# Mutating a minibinder against a DUF835 domain-containing protein

The target is a DUF835 domain-containing protein.

Target sequence: MDFELHPAVSLKAGTFNLLIAPESMLAGALKDHLELQRYKMLYVCGNYSRILTGLDRRFRNLEVRRAFTAFQLLTVLEEAGQTIVLVEHDPTLYEDLMEMADYVARALKDAAARSLVLLYSPASDPFLEEMARLADRAFFFSQPPQARRPGKSRRTTTGQSTLEAF

Starting binder sequence: SISEAFYEFMEEMLELYREVREAEDEELERMFEELLREFREDARELRRRRRGRGDGSEEKEEFFEKWRERVREFLEEVKERQ

Every structure and every effect on binding described here is predicted by computation, not measured.

## Methionine 10 to tryptophan and methionine 13 to tyrosine

The starting design is the first incumbent, the design to beat. In its first helix, Met10 rests against the target's Phe71, Met100 and Tyr103, and Met13 also meets Phe71. With both made aromatic, predicted binding is far weaker.

The mutant cannot be placed reliably on the target. The rings may be too bulky for space that flexible methionines fit, though neither mutation can be blamed alone.

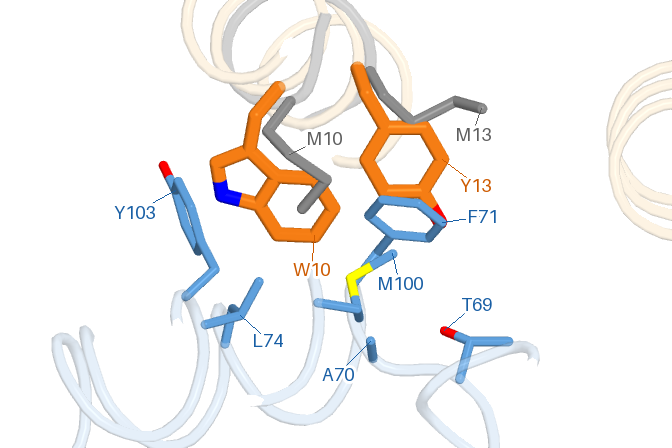
Methionine 10 to tryptophan and methionine 13 to tyrosine, overlaid on the earlier pose near target Phe71, Met100 and Tyr103, with old side chains gray, new ones orange and target residues blue. The close-ups each come from a single predicted structure, whose polar contacts are dashed; the description keeps to bonds found in a majority of the models.

## Leucine 14 to tyrosine and lysine 60 to asparagine

The binder's Leu14 touches target Phe71, Leu74 and Tyr103, while Lys60, in its third helix, forms a salt bridge with target Glu99. Replacing both is predicted to be harmless, and the incumbent stays.

Tyr14 gives up Tyr103 but hydrogen-bonds to target Thr75 and Glu78. Asn60 makes no lasting contact, and binder Arg50 takes over the salt bridge. Gains and losses plausibly cancel.

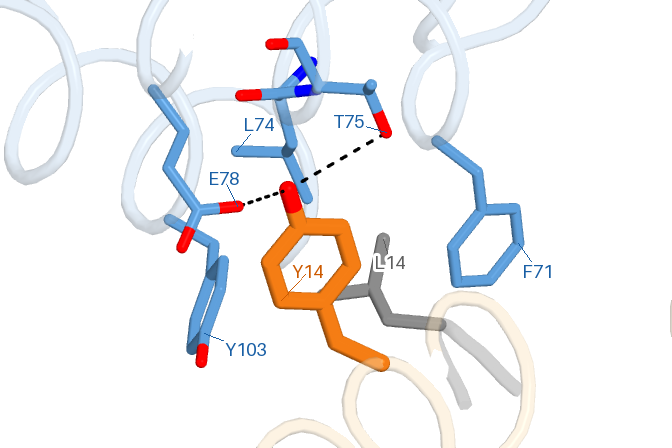
Leucine 14 to tyrosine, among target Phe71, Leu74, Thr75, Glu78 and Tyr103.

## Phenylalanine 6 to arginine and methionine 13 to leucine

In the binder's first helix, Phe6 lies against target Glu99, Met100 and Tyr103, and Met13 against Phe71. This mutant is expected to be a much weaker binder.

Arg6 keeps only Glu99, forming a salt bridge, while Leu13 still reaches Phe71. The binder shifts, and its Met10 leaves Phe71. A charge pair probably compensates poorly for lost aromatic packing, although the leucine may contribute.

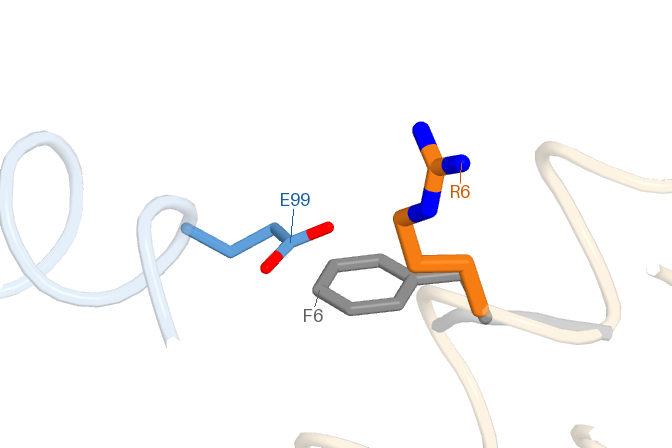
Phenylalanine 6 to arginine beside target Glu99, with the old binder overlaid on the new pose.

## Tyrosine 7 to leucine and leucine 36 to tyrosine

Binder Tyr7 touches target Tyr103 and hydrogen-bonds to Arg106. Leu36, in the binder's second helix, meets target Thr69 and Phe71. The two mutations leave predicted binding about the same and are not kept.

Both new side chains retain their packing partners. The hydrogen bond disappears, but binder Ile2 settles against Tyr103 and Arg106, perhaps making up for it.

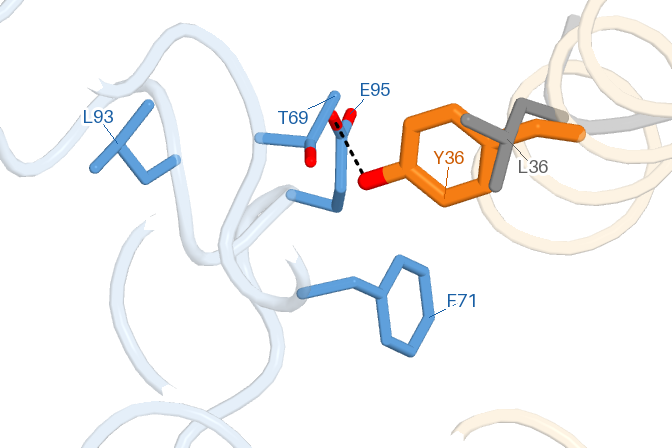
Leucine 36 to tyrosine, near target Thr69 and Phe71.

## Arginine 47 to tyrosine

Arg47, in the binder's second helix, only grazes target Asp96 and Leu97. Tyrosine here is expected neither to help nor to hurt, so the incumbent stands.

The ring leans on Asp96, and binder Arg44 gains a salt bridge to target Glu95. These additions along a target loop seem to offer little net benefit.

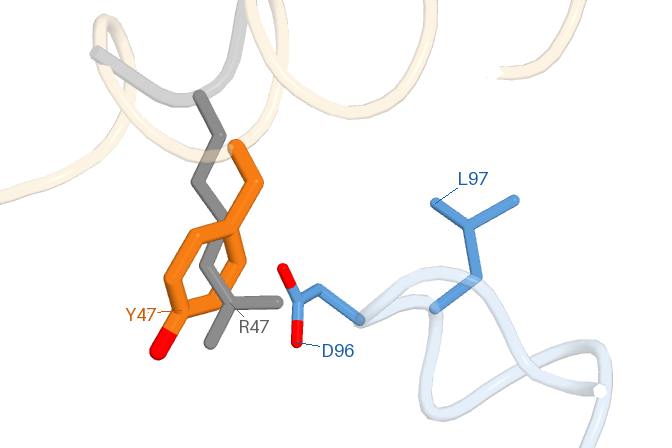
Arginine 47 to tyrosine, beside target Asp96 and Leu97.

## Phenylalanine 6 to tyrosine and arginine 40 to histidine

Binder Phe6 contacts target Glu99, Met100 and Tyr103. Arg40, in the binder's second helix, lies along target Glu95 and pairs with its charge. Together, the mutations are predicted to diminish binding sharply.

No dependable bound arrangement emerges, so contacts cannot explain the loss. The added hydroxyl may fit poorly, and the shorter, mostly neutral histidine is unlikely to preserve the salt bridge.

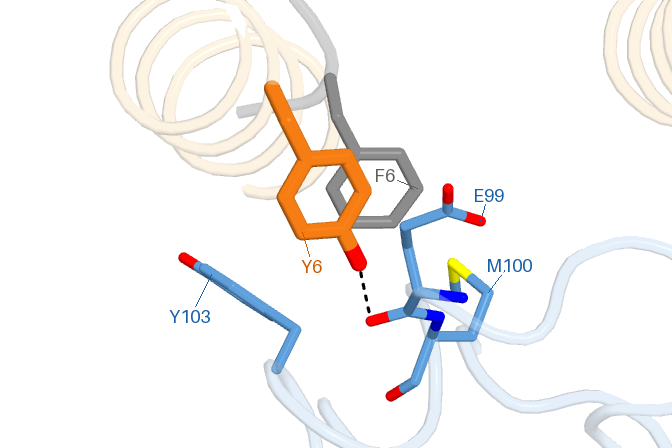
Phenylalanine 6 to tyrosine, with target Glu99, Met100 and Tyr103.

## Arginine 18 to methionine

Arg18, in the binder's first helix, forms a salt bridge with target Glu78. Methionine is predicted to be harmless, but does not displace the incumbent.

Met18 touches target Thr75 instead. The bridge appears dispensable, as charge pairs often are when water competes for both partners.

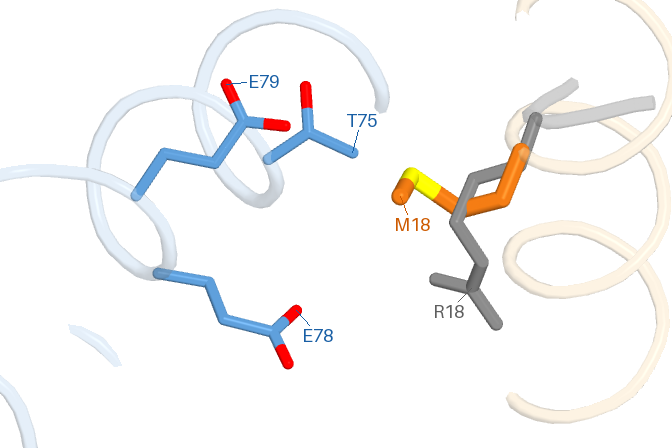
Arginine 18 to methionine, near target Thr75, Glu78 and Glu79.

## Tyrosine 7 to valine and arginine 21 to histidine

Binder Tyr7 engages target Tyr103 and Arg106, while Arg21, farther along the same binder helix, pairs with target Glu79. Predicted binding is essentially unchanged in this mutant, and the incumbent remains.

Neither new residue holds a steady contact, and binder Ile2 again moves against Tyr103 and Arg106. Both positions look peripheral to recognition.

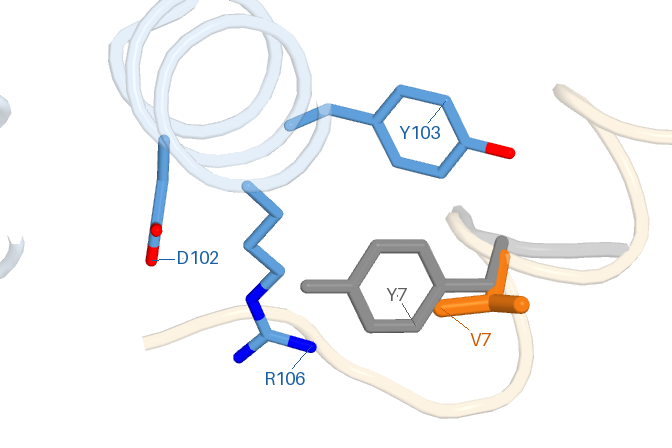
Tyrosine 7 to valine, near target Asp102, Tyr103 and Arg106.

## Phenylalanine 6 to tryptophan

This mutation enlarges the binder ring that sits against target Glu99, Met100 and Tyr103. It is expected to hurt binding.

Trp6 nevertheless keeps those partners, adds target Leu97 and hydrogen-bonds to the Glu99 backbone. The contacts do not explain the decline, though accommodating the larger ring might introduce strain.

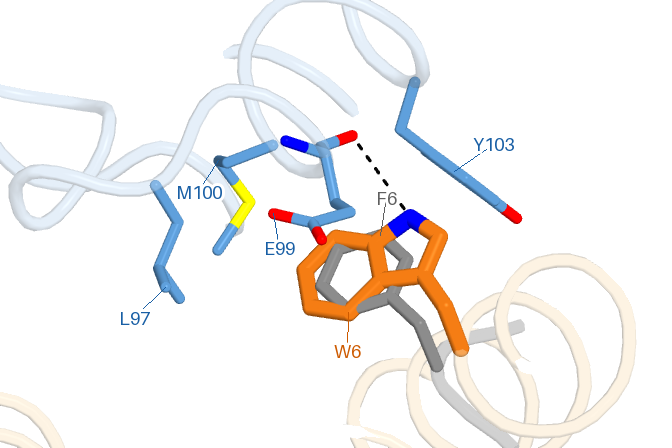
Phenylalanine 6 to tryptophan, among target Leu97, Glu99, Met100 and Tyr103.

## Methionine 10 to leucine and leucine 14 to tryptophan

The binder's Met10 and Leu14 share target Phe71 and Tyr103, and reach Met100 and Leu74 respectively. Changing both is predicted to be very harmful.

The mutant's position on the target is uncertain. Branching at position 10, bulk at position 14, or both may spoil the fit to this hydrophobic patch.

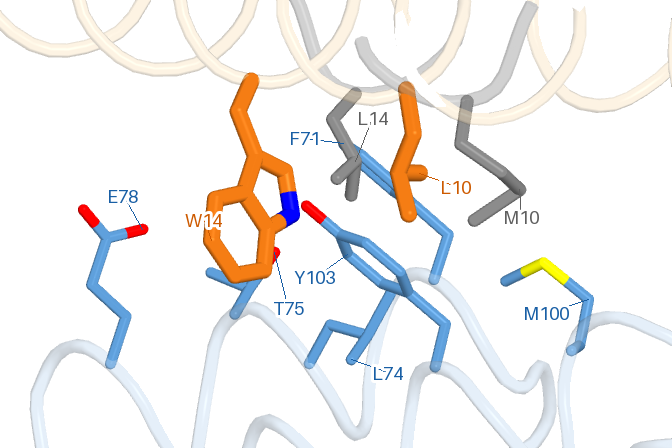
Methionine 10 to leucine and leucine 14 to tryptophan, with target Phe71, Leu74, Met100 and Tyr103.

## Methionine 10 to phenylalanine and arginine 40 to leucine

Binder Met10 sits among target Phe71, Met100 and Tyr103, and binder Arg40 pairs with target Glu95. With these replacements, predicted binding is much weaker.

Again there is no trustworthy model of the complex. Leucine cannot form the salt bridge, and a rigid ring may not follow methionine's path. Either could account for the result.

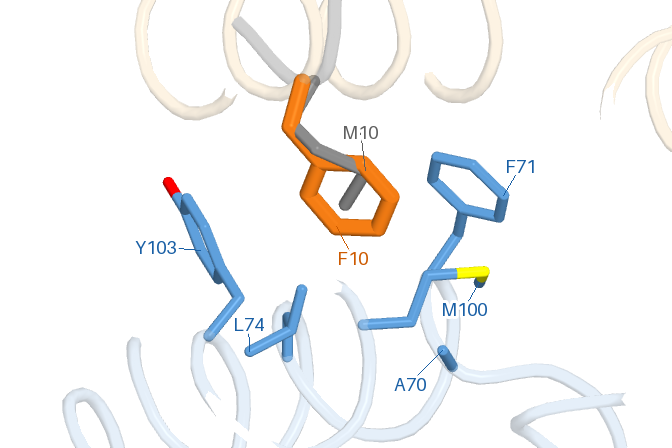
Methionine 10 to phenylalanine, near target Phe71, Met100 and Tyr103.

## Leucine 36 to valine

Binder Leu36 touches target Thr69 and Phe71. Shortening it to valine is predicted to boost binding, and this mutant becomes the incumbent.

Val36 stays against Phe71, while binder Arg18 loses its bridge to target Glu78. No new contact explains the gain. A compact side chain may let the helices seat more comfortably, although the earlier mutant carrying tyrosine suggests that bulk here is tolerable.

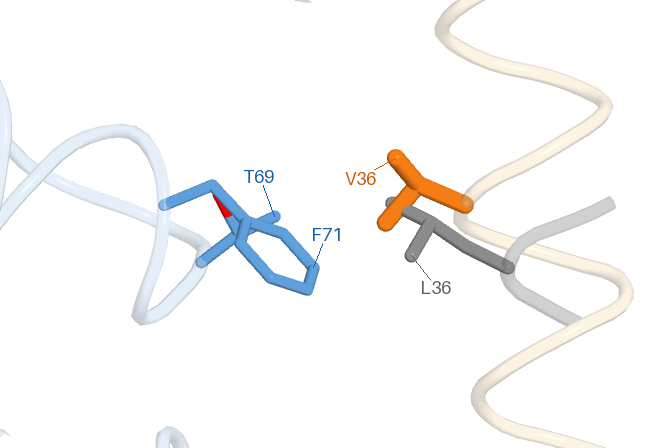
Leucine 36 to valine, beside target Thr69 and Phe71.

## Phenylalanine 6 to tryptophan, with Val36 in place

In the new incumbent, Phe6 still meets target Glu99, Met100 and Tyr103. The tryptophan mutant is expected to be a weaker binder.

Trp6 keeps the same neighbors, and binder Arg18 regains target Glu78. The contacts again give no explanation, but a loss in both backgrounds suggests that the site prefers phenylalanine's shape.

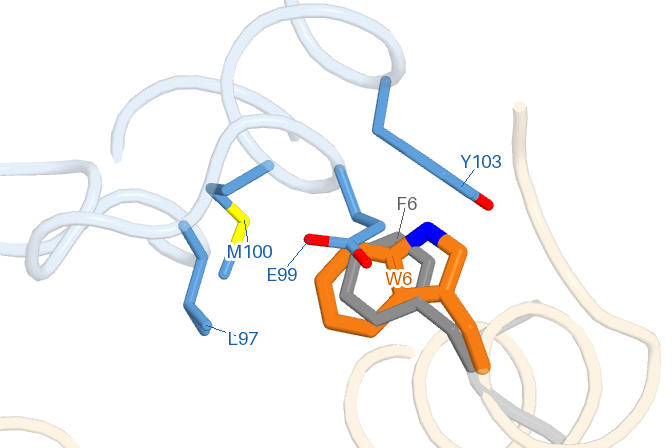
Phenylalanine 6 to tryptophan, against target Glu99, Met100 and Tyr103.

## Arginine 47 to methionine and arginine 70 to lysine

The incumbent's Arg47 now forms a salt bridge with target Asp96, whereas Arg70, in the binder's third helix, has no persistent target contact. The pair of mutations is predicted to be helpful, and both join Val36 in a new incumbent.

Met47 lies against target Asp96 and Leu97, and Lys70 stays out of contact. Nonpolar packing on Leu97, which Tyr47 did not achieve, is a plausible cause, but neither mutation is tested alone.

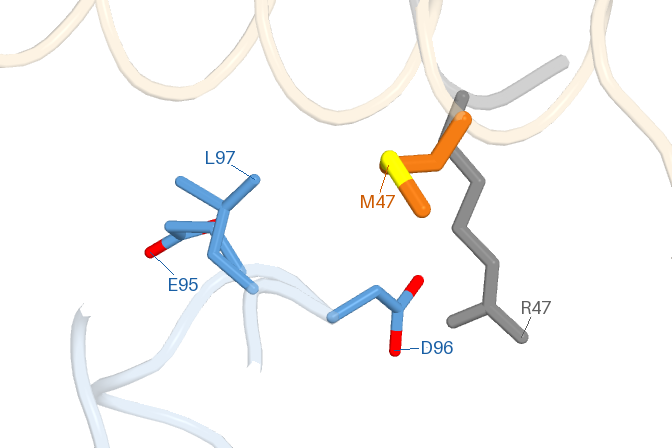
Arginine 47 to methionine, near target Glu95, Asp96 and Leu97.

## Arginine 40 to methionine and phenylalanine 64 to tryptophan

In this incumbent, Arg40 pairs with target Glu95 and also hydrogen-bonds to the backbone of target Phe68 and Thr92. Phe64, in the binder's third helix, touches target Leu97. Mutating both is expected to hurt binding greatly.

Met40 merely brushes target Asp96, Leu97 and Met100, and Trp64 finds no steady partner. The binder's Phe9 and Phe39 also lose target Phe71. Removing a polar anchor may loosen nearby packing, though the tryptophan could share responsibility.

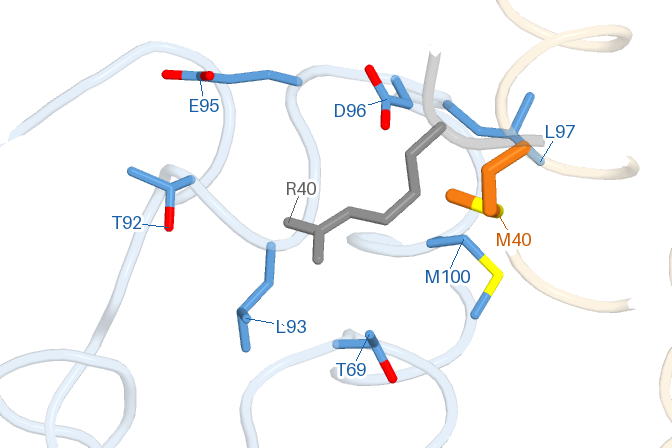
Arginine 40 to methionine, near target Thr92, Glu95, Asp96, Leu97 and Met100.

## Arginine 40 to methionine and glutamate 59 to alanine

Binder Arg40 links target Phe68, Thr92 and Glu95, while Glu59, in the binder's third helix, has no regular target partner. Predicted binding is far weaker for this mutant.

Neither new residue holds on to the target. Other contacts rearrange, with binder Leu14 losing target Leu74 and binder Phe32 gaining target Phe71. Since Glu59 had no contact to lose, the missing arginine is the likelier cause: methionine can replace neither its charge nor its hydrogen bonds.

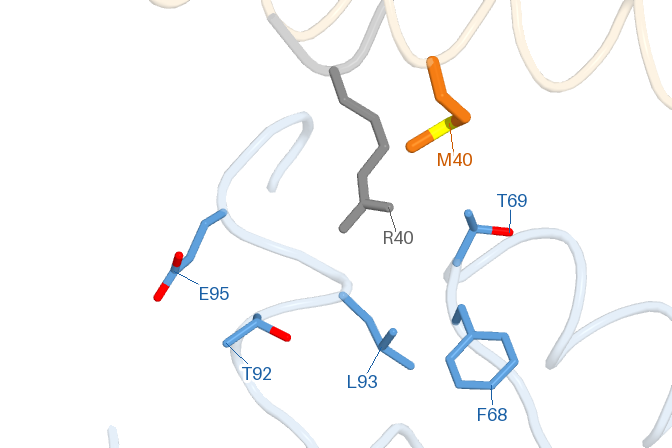
Arginine 40 to methionine, with target Phe68, Thr92 and Glu95.

## Phenylalanine 6 to tyrosine

This mutation adds just a hydroxyl to the binder ring facing target Glu99, Met100 and Tyr103. It is predicted to diminish binding severely, and the incumbent stays.

Tyr6 retains those partners and hydrogen-bonds to the backbone of Glu99 and Met100. However, binder Met10 loses target Met100, and binder Arg40 loses its bond to target Phe68. Accommodating the hydroxyl seems to disturb more valuable interactions elsewhere.

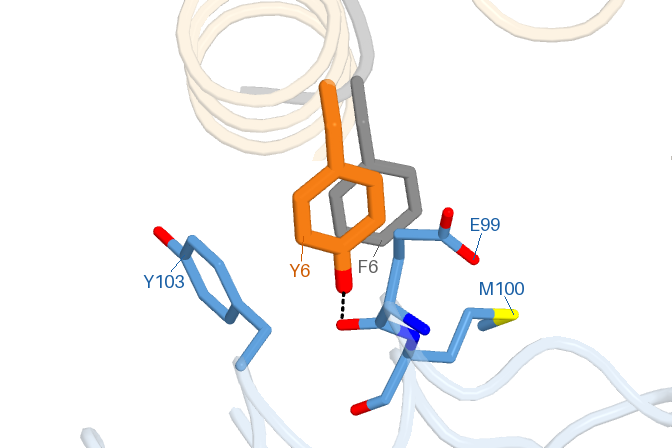
Phenylalanine 6 to tyrosine, beside target Glu99, Met100 and Tyr103.

## What the target wants from a binder

The best design carries leucine 36 to valine, arginine 47 to methionine and arginine 70 to lysine. Its predicted binding is far stronger than the starting design's, and its interface is modelled with confidence.

Final binder sequence: SISEAFYEFMEEMLELYREVREAEDEELERMFEELVREFREDARELMRRRRGRGDGSEEKEEFFEKWREKVREFLEEVKERQ

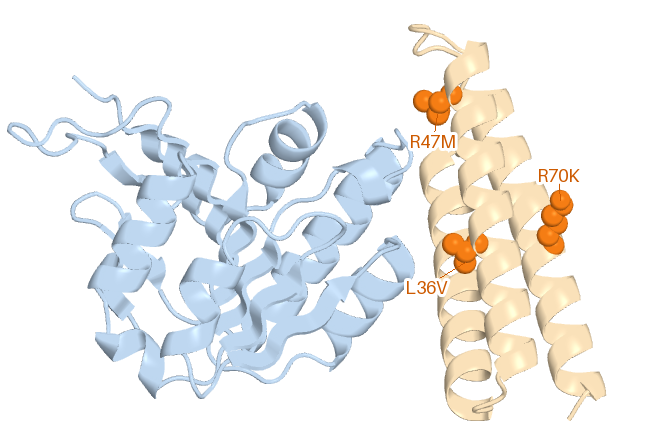
The whole final complex, with the target pale blue, the binder pale orange and the side chains that differ from the start as orange spheres.

The predictions favor a closely fitted nonpolar surface over the target's Phe71, Leu74, Met100 and Tyr103, supplied chiefly by the binder's Phe6, Met10, Met13 and Leu14. Phenylalanine is preferred to every alternative tried at position 6. Flexible methionine appears best at position 10, although it is only ever replaced alongside another mutation.

Against the target's loops, they favor arginine at binder position 40, where one side chain reaches both Glu95 and the backbone. This evidence also comes from double mutants. Compact valine suits position 36, beside target Phe71, and methionine probably suits position 47, joining binder Phe64 on target Leu97.

The polar contacts of binder positions 7, 18, 21 and 60 appear replaceable. The predictions argue against adding bulk or polarity at position 6, putting rings or branches at position 10, and removing Arg40, even when a mutant gains contacts in return.